# Editing a nanobody against Sedimenticola glutaredoxin

The target was glutaredoxin from Sedimenticola: MQIELFSSPGCGRCGETAALLEELVLDLDRADIHWRLVDVIEELDYAVALGVLATPAIAIGGRLVHTGAPGRRRLRELIEEAGDG

The starting nanobody, numbered sequentially rather than by an antibody scheme: QVQLQESGGGLVQAGGSLRLSCAASGRTDDIILMAWFRQTPGKEREFVAAIVWDEDKPLYADSVKGRLTISRGNAKNTVSLQMNVLKPDDTAVYYCAALVEEDENYIFYWGQGTQVTVSS

The predicted pose of the binder on its target:
Amino acid sequence: MQIELFSSPGCGRCGETAALLEELVLDLDRADIHWRLVDVIEELDYAVALGVLATPAIAIGGRLVHTGAPGRRRLRELIEEAGDG
Amino acid sequence: QVQLQESGGGLVQAGGSLRLSCAASGRTDDIILMAWFRQTPGKEREFVAAIVWDEDKPLYADSVKGRLTISRGNAKNTVSLQMNVLKPDDTAVYYCAALVEEDENYIFYWGQGTQVTVSS
């Protein structure tokens, strides 16, 4: 499972979401969960292809699943829903 | 809070040229970049070119390198896309986009698009 957080260095809500995601992935402790930070300027074509309209945004398995900064409960739900497959 | 208006689309024969323009209005002080994308029916929007606003630095998709040129226009908050040696494969709706910093977030704004049709 690949989780991608779309962001930029100047985005405060992106930083909050990254910290939450790091903490949650550690808590879940699953070897199959990987995540990366995506700079929307460096990967502009990828961000637009996924339909990113604003940062932060979260994609799982190459598909956009959330726009905005989710709370911890919502972020956990998104990860668990993606894993049910 | 940012509005984008494209112009300059139309019908052109293969090998011809066309110049697209996009003007941004509203709260334009925090534009990070402006860009052109294009879309054919049934496909996702494809990156064409962007210009990083403060650096005046162009970026291009590999598929258009050497034929298309993005530059800042003469009018404030305007970008142009000069399209040369056009091919039927360049037929698409061309969308202007702006990436804008608002309240520590980056937000994409989009125009309504302008049709470019290249006939053989």

Nothing here was measured; every structure and outcome is a prediction.

## The CDR3 strand and neighboring CDR1

The first mutant, F108W, changed CDR3's Phe108, which lay against the target's Leu44, Val48, Val52 and Leu53 and hydrogen-bonded to Leu53, backbone to backbone. Swapped into the starting design, our first incumbent, the edit was predicted to impair binding severely. No reliable pose emerged, perhaps because the indole was too large for this hydrophobic patch.

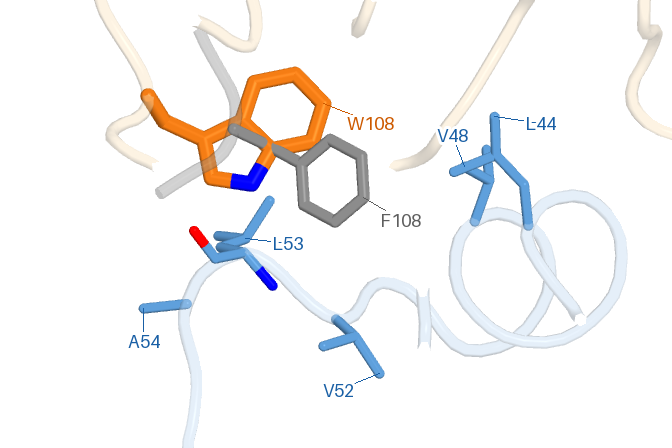
F108W beside target Leu44, Val48, Val52 and Leu53, with the old side chain gray, the new one orange and target residues blue. Each close-up shows one of several predicted models, with close polar atoms joined by dashes; the text counts only contacts that most of the models share.

L33Y changed CDR1's Leu33, which rested on the target's Ile41 and Leu44. With this mutant, binding was expected to fall far below the incumbent's. The binder could not be placed with confidence; a rigid ring may not fit where leucine did.

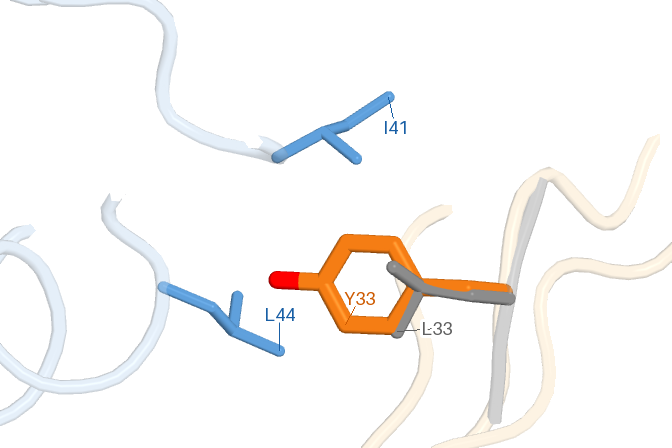
L33Y, laid onto the earlier design's pose, near target Ile41 and Leu44.

I32L+Y106N altered both loops. The binder's Ile32 had only grazed target Ile41, while its Tyr106 lay against target Ser8 and Thr55 and hydrogen-bonded to Thr55 through its main chain. The predicted effect was about neutral, and neither edit was kept. Leu32 brushed target Pro9, and Asn106 hydrogen-bonded to Ser8 and the Pro9 backbone while staying paired with the Thr55 backbone. The binder's Glu104 shifted its packing from target Gly12 to Arg13. Gains and losses may have cancelled.

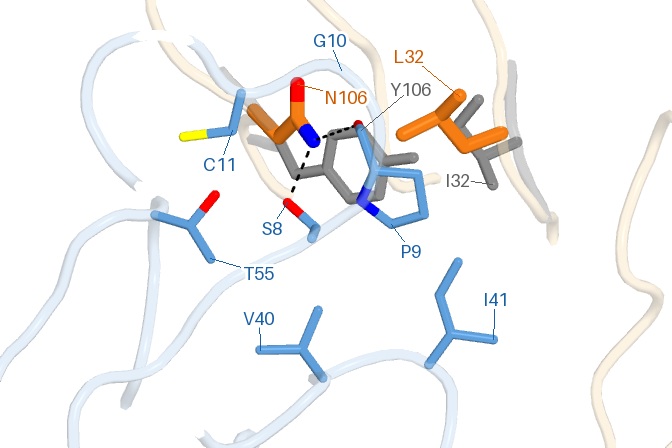
I32L+Y106N with target Ser8, Pro9, Ile41 and Thr55.

F108I again replaced the binder's ring on the patch around target Val48 and Leu53. Following this edit, the modelled complex was much less stable, with no trustworthy pose. Isoleucine is hydrophobic too, so shape was the likelier problem, particularly its branch next to the backbone.

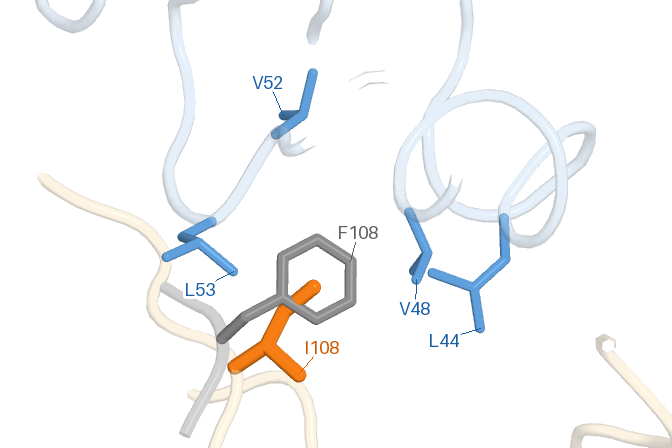
F108I with target Leu44, Val48, Val52 and Leu53.

Y106A removed the binder's ring that had lain against target Ser8 and Thr55. Introduced into the incumbent, it boosted predicted binding greatly and was carried forward. Ala106 retained the main-chain hydrogen bonds to Thr55. The binder's Glu101 now met target Gly10 and its Phe108 reached target Val40, although its Glu104 no longer rested on target Gly12. The smaller side chain probably let the loop settle more comfortably.

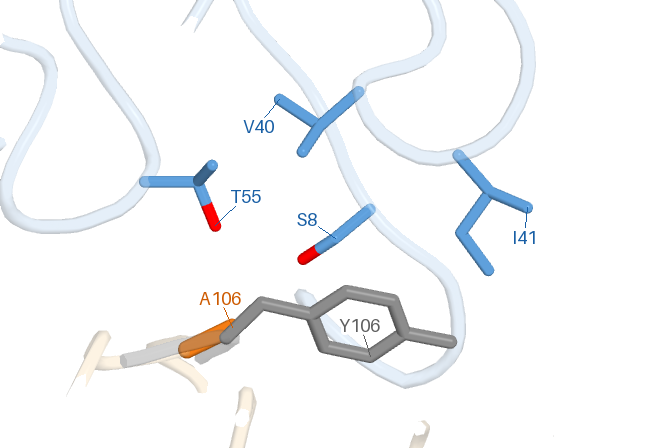
Y106A with target Ser8, Val40, Ile41 and Thr55.

L33Y+A106S changed the binder's leucine on target Ile41 and Leu44, along with its alanine bonded to target Thr55. Binding was expected to drop sharply relative to the new incumbent, and no dependable pose was found. L33Y had done similar damage alone, so this said little about serine.

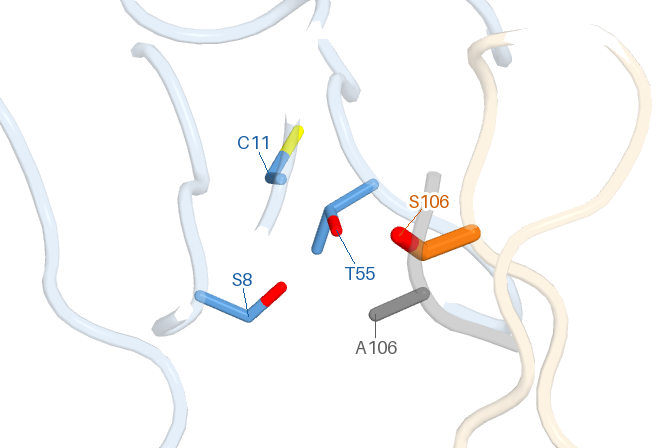
The A106S edit with target Ser8, Cys11 and Thr55.

## The CDR3 turn and the hydrophobic patch

N105G changed CDR3's Asn105, which lightly touched the target's Cys11, Arg13, Thr55 and Pro56. The computed effect was favorable, and the mutant became the incumbent. Gly105 only skimmed target Ser8, Cys11 and Thr55, and the binder's Glu101 lost its packing against target Gly10. These contacts did not explain the gain, though glycine's backbone freedom may have eased the turn.

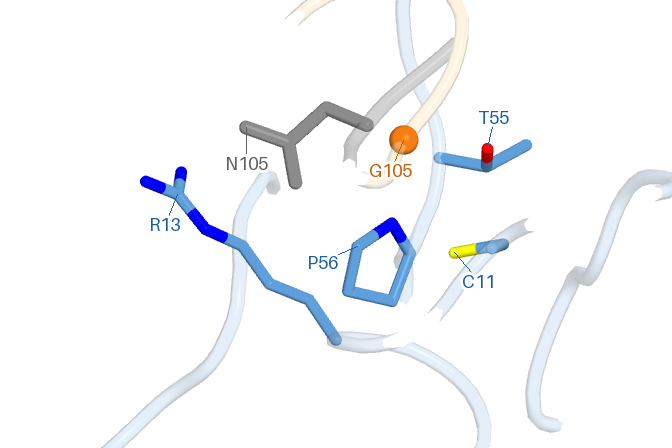
N105G with target Cys11, Arg13, Thr55 and Pro56.

L33E put a carboxylate where the binder's leucine met target Ile41 and Leu44. Afterward, the complex was predicted to be far less stable. Glu33 kept Ile41 but lost Leu44, and the binder's own Val52 came against Ile41. Holding a charge against these apolar side chains probably carried a heavy desolvation cost.

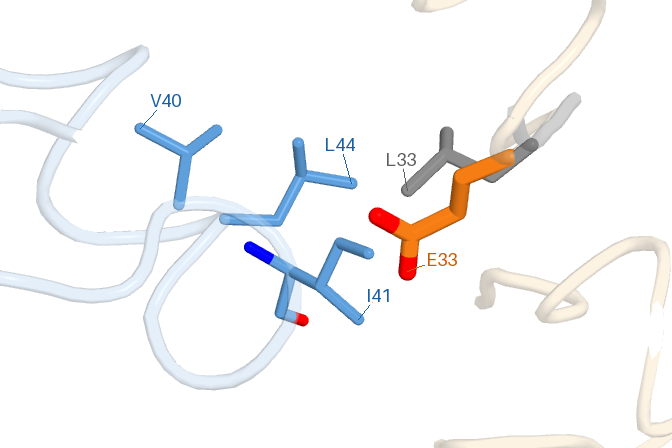
L33E with target Val40, Ile41 and Leu44.

G105N+F108Q replaced the binder's Gly105, close to target Cys11, and its Phe108, which spanned target Val40, Leu44, Val48, Val52 and Leu53. Swapped into the incumbent, the pair badly impaired predicted binding and left no convincing pose. A polar amide would suit that patch poorly, but this mutant could not apportion the blame.

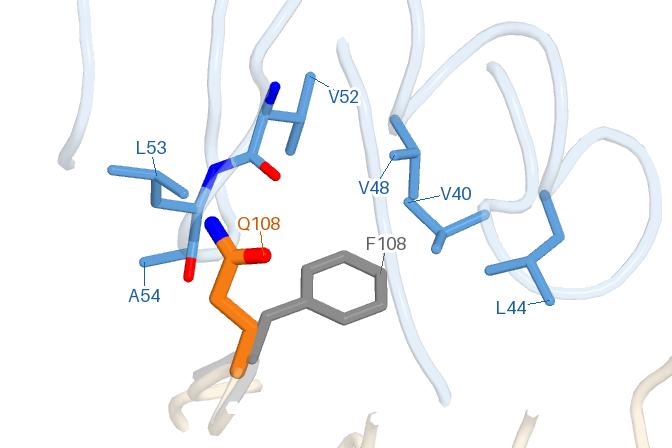
The F108Q edit, laid onto the earlier design's pose, with target Val40, Leu44, Val48, Val52 and Leu53.

E101H+F108L changed CDR3's Glu101, now just grazing target Pro9 and Gly10, and the same broadly packed Phe108. With both in place, binding was expected to increase over the incumbent, and both were carried forward. His101 settled against Gly10, while Leu108 packed only against target Leu53 and kept the backbone hydrogen bond to it. Histidine may have added useful contact, or leucine may have fitted more easily; neither was tested alone.

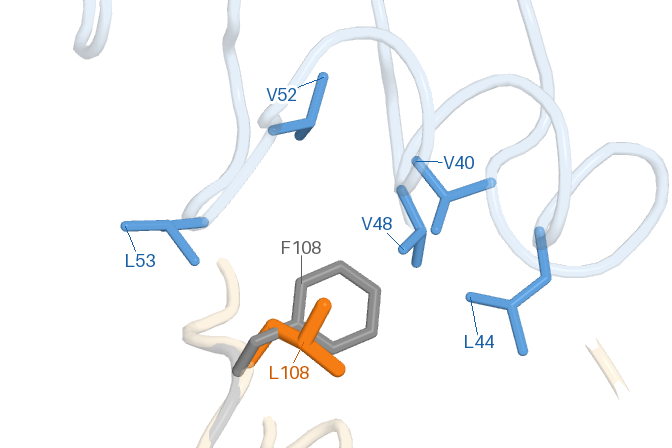
The F108L edit with target Val40, Leu44, Val48, Val52 and Leu53.

## Around the target's Ser8 and Pro9

A106F added a ring to the binder's Ala106, which held target Thr55 through its main chain. The predicted effect was strongly unfavorable. Phe106 kept those hydrogen bonds and lay against target Ser8 and Thr55, but packing was lost between binder Ile32 and target Pro9, and between binder His101 and target Gly10. The ring seemed to gain its contacts at its neighbors' expense.

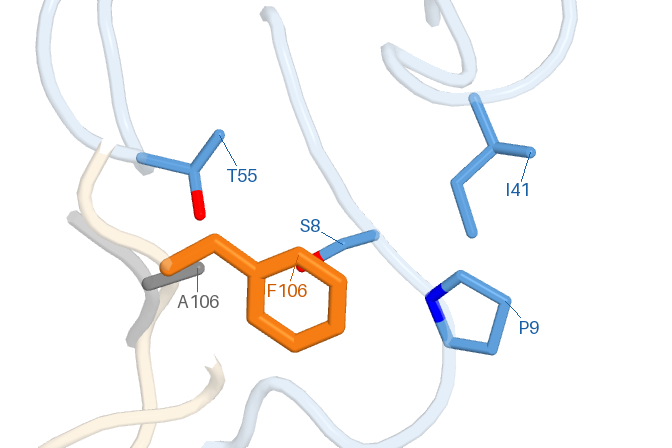
A106F with target Ser8, Pro9, Ile41 and Thr55.

G105N, now alone, reverted the binder's glycine that skimmed target Ser8, Cys11 and Thr55. Following the reversion, the modelled complex was less stable. Asn105 again made only glancing contact with target Cys11, Arg13, Thr55 and Pro56, consistent with backbone conformation mattering more here than side-chain contact.

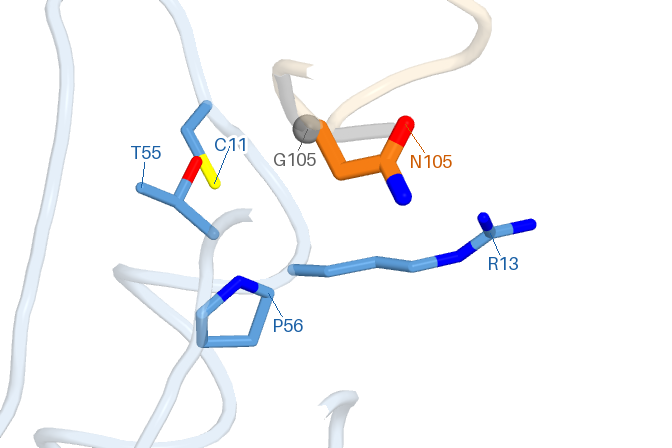
G105N with target Cys11, Arg13, Thr55 and Pro56.

I32L changed CDR1's Ile32, by now seated against target Pro9 and Ile41. Placed in the incumbent, it left predicted binding essentially unaltered and was not kept. Leu32 only brushed target Ser8, Pro9 and Ile41, suggesting that close packing here contributed little.

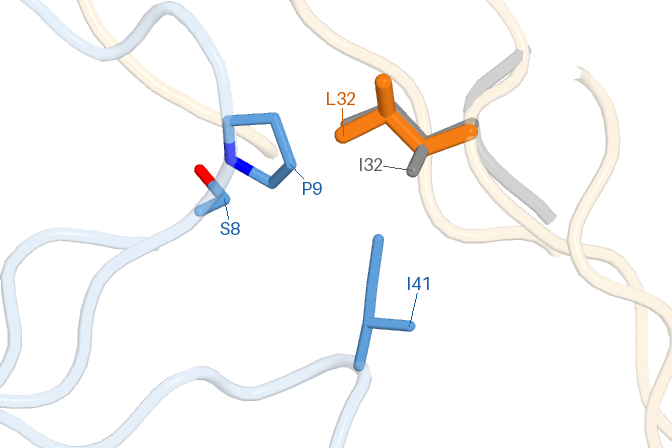
I32L with target Ser8, Pro9 and Ile41.

## From the target's Leu44 helix to Thr55

L33P replaced the binder's leucine bridging target Ile41 and Leu44. For this mutant, binding was expected to decrease relative to the incumbent. Pro33 reached only Ile41. As with glutamate, losing Leu44 probably mattered, and proline's lack of charge may explain the milder penalty.

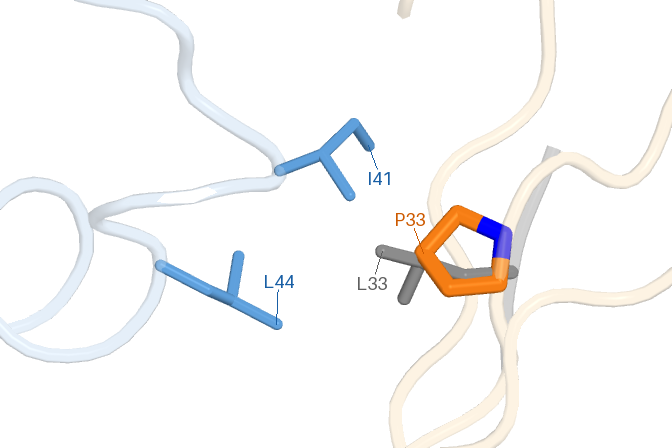
L33P with target Ile41 and Leu44.

L108V shortened the binder's Leu108, which leaned on target Leu53 and bonded to its backbone. The computed effect on binding was very unfavorable. Val108 kept both interactions, so the contacts offered no explanation. Taken with isoleucine, the result suggested that this position tolerated beta branching poorly.

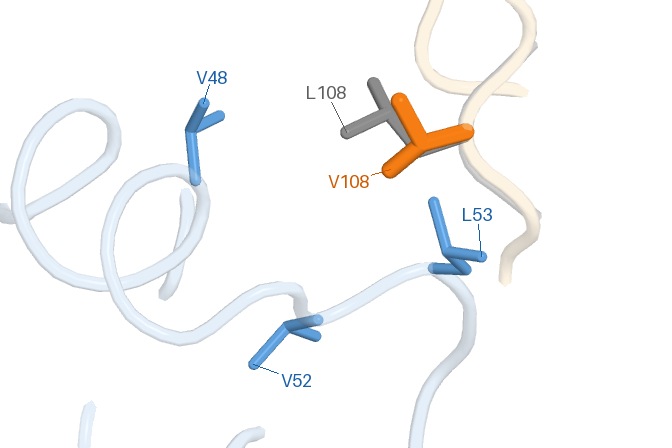
L108V with target Val48, Val52 and Leu53.

A106Y restored the binder's original tyrosine in place of the alanine bonded to target Thr55. After this edit, the complex was predicted to be much less stable. Tyr106 held on to Thr55 and lay against target Ser8, but binder Ile32 lost its packing with target Pro9, and binder Glu104 lost its backbone hydrogen bond with target Arg13. Like phenylalanine, tyrosine probably wedged the surfaces apart.

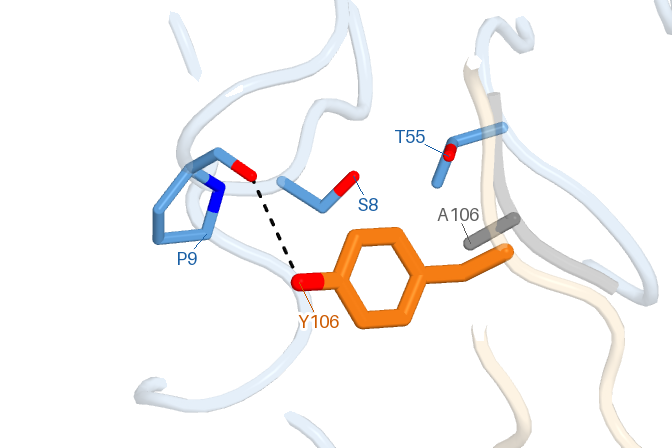
A106Y with target Ser8, Pro9 and Thr55.

L108P changed the binder's leucine that engaged target Leu53 through both side chain and backbone. Swapped into the incumbent, it was predicted to weaken binding drastically, and the pose was uncertain. Proline lacks an amide hydrogen and restricts the main chain, either of which could have broken the pairing with Leu53.

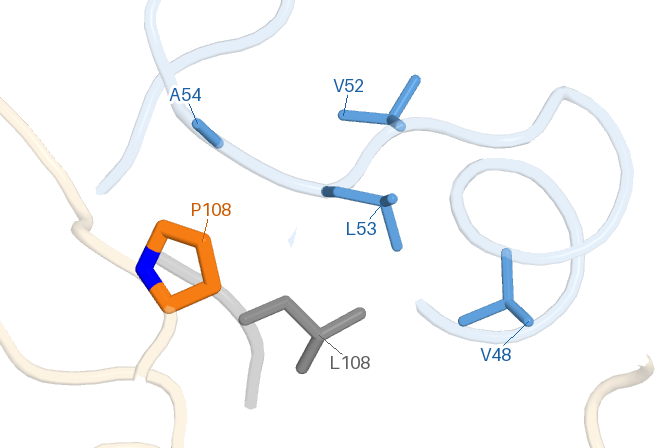
L108P with target Val48, Val52, Leu53 and Ala54.

A50P changed CDR2's Ala50, which just reached target Leu44. With this edit, binding was expected to fall below the incumbent's. Pro50 made no consistent contact with the target. So faint a lost contact hardly explained the result; proline may instead have disturbed the nanobody's own strand.

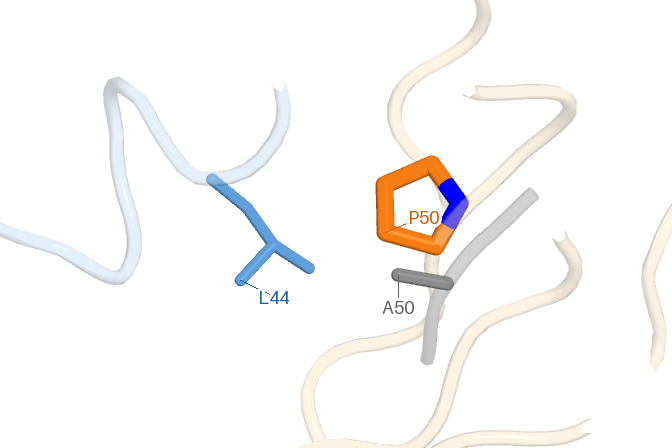
A50P with target Leu44.

## The whole interface

The best design carried E101H+N105G+Y106A+F108L. It had a confidently modelled interface and was predicted to bind far better than the start.

Its sequence: QVQLQESGGGLVQAGGSLRLSCAASGRTDDIILMAWFRQTPGKEREFVAAIVWDEDKPLYADSVKGRLTISRGNAKNTVSLQMNVLKPDDTAVYYCAALVHEDEGAILYWGQGTQVTVSS

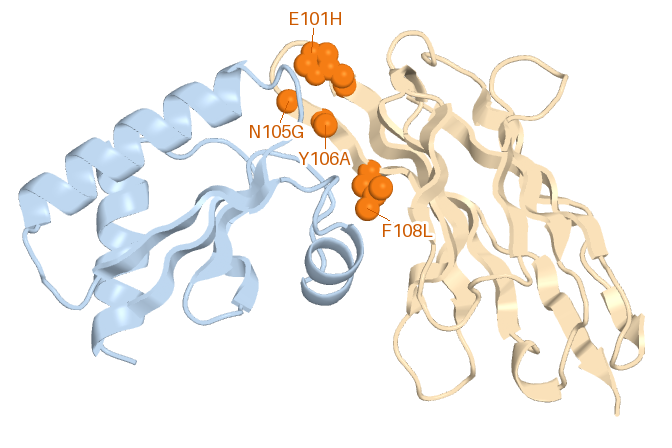
The final complex, with the target pale blue, the binder pale orange and side chains that differ from the start as orange spheres.

The predictions favored a binder that gripped this target with its CDR3 main chain, pairing binder Glu104, Ala106 and Leu108 with target Arg13, Thr55 and Leu53, respectively. Small residues suited the middle of that stretch: glycine at 105 and, above all, alanine at 106. Position 108 accepted leucine or phenylalanine, both hydrophobic and unbranched at the beta carbon. Leucine's gain came only together with His101, which rested on target Gly10.

Beside that loop, the models favored hydrophobic cover for target Ile41, Leu44 and Val48. The binder's Leu33 outdid every replacement tried, while its position 32 took isoleucine or leucine. Its framework residues Phe37, Phe47 and Trp110 completed the cover but were never varied.

The predictions argued against aromatic rings at binder position 106, against tyrosine, glutamate or proline at 33, and against proline at 50. At 108 they disfavored tryptophan, beta-branched residues, proline and probably glutamine.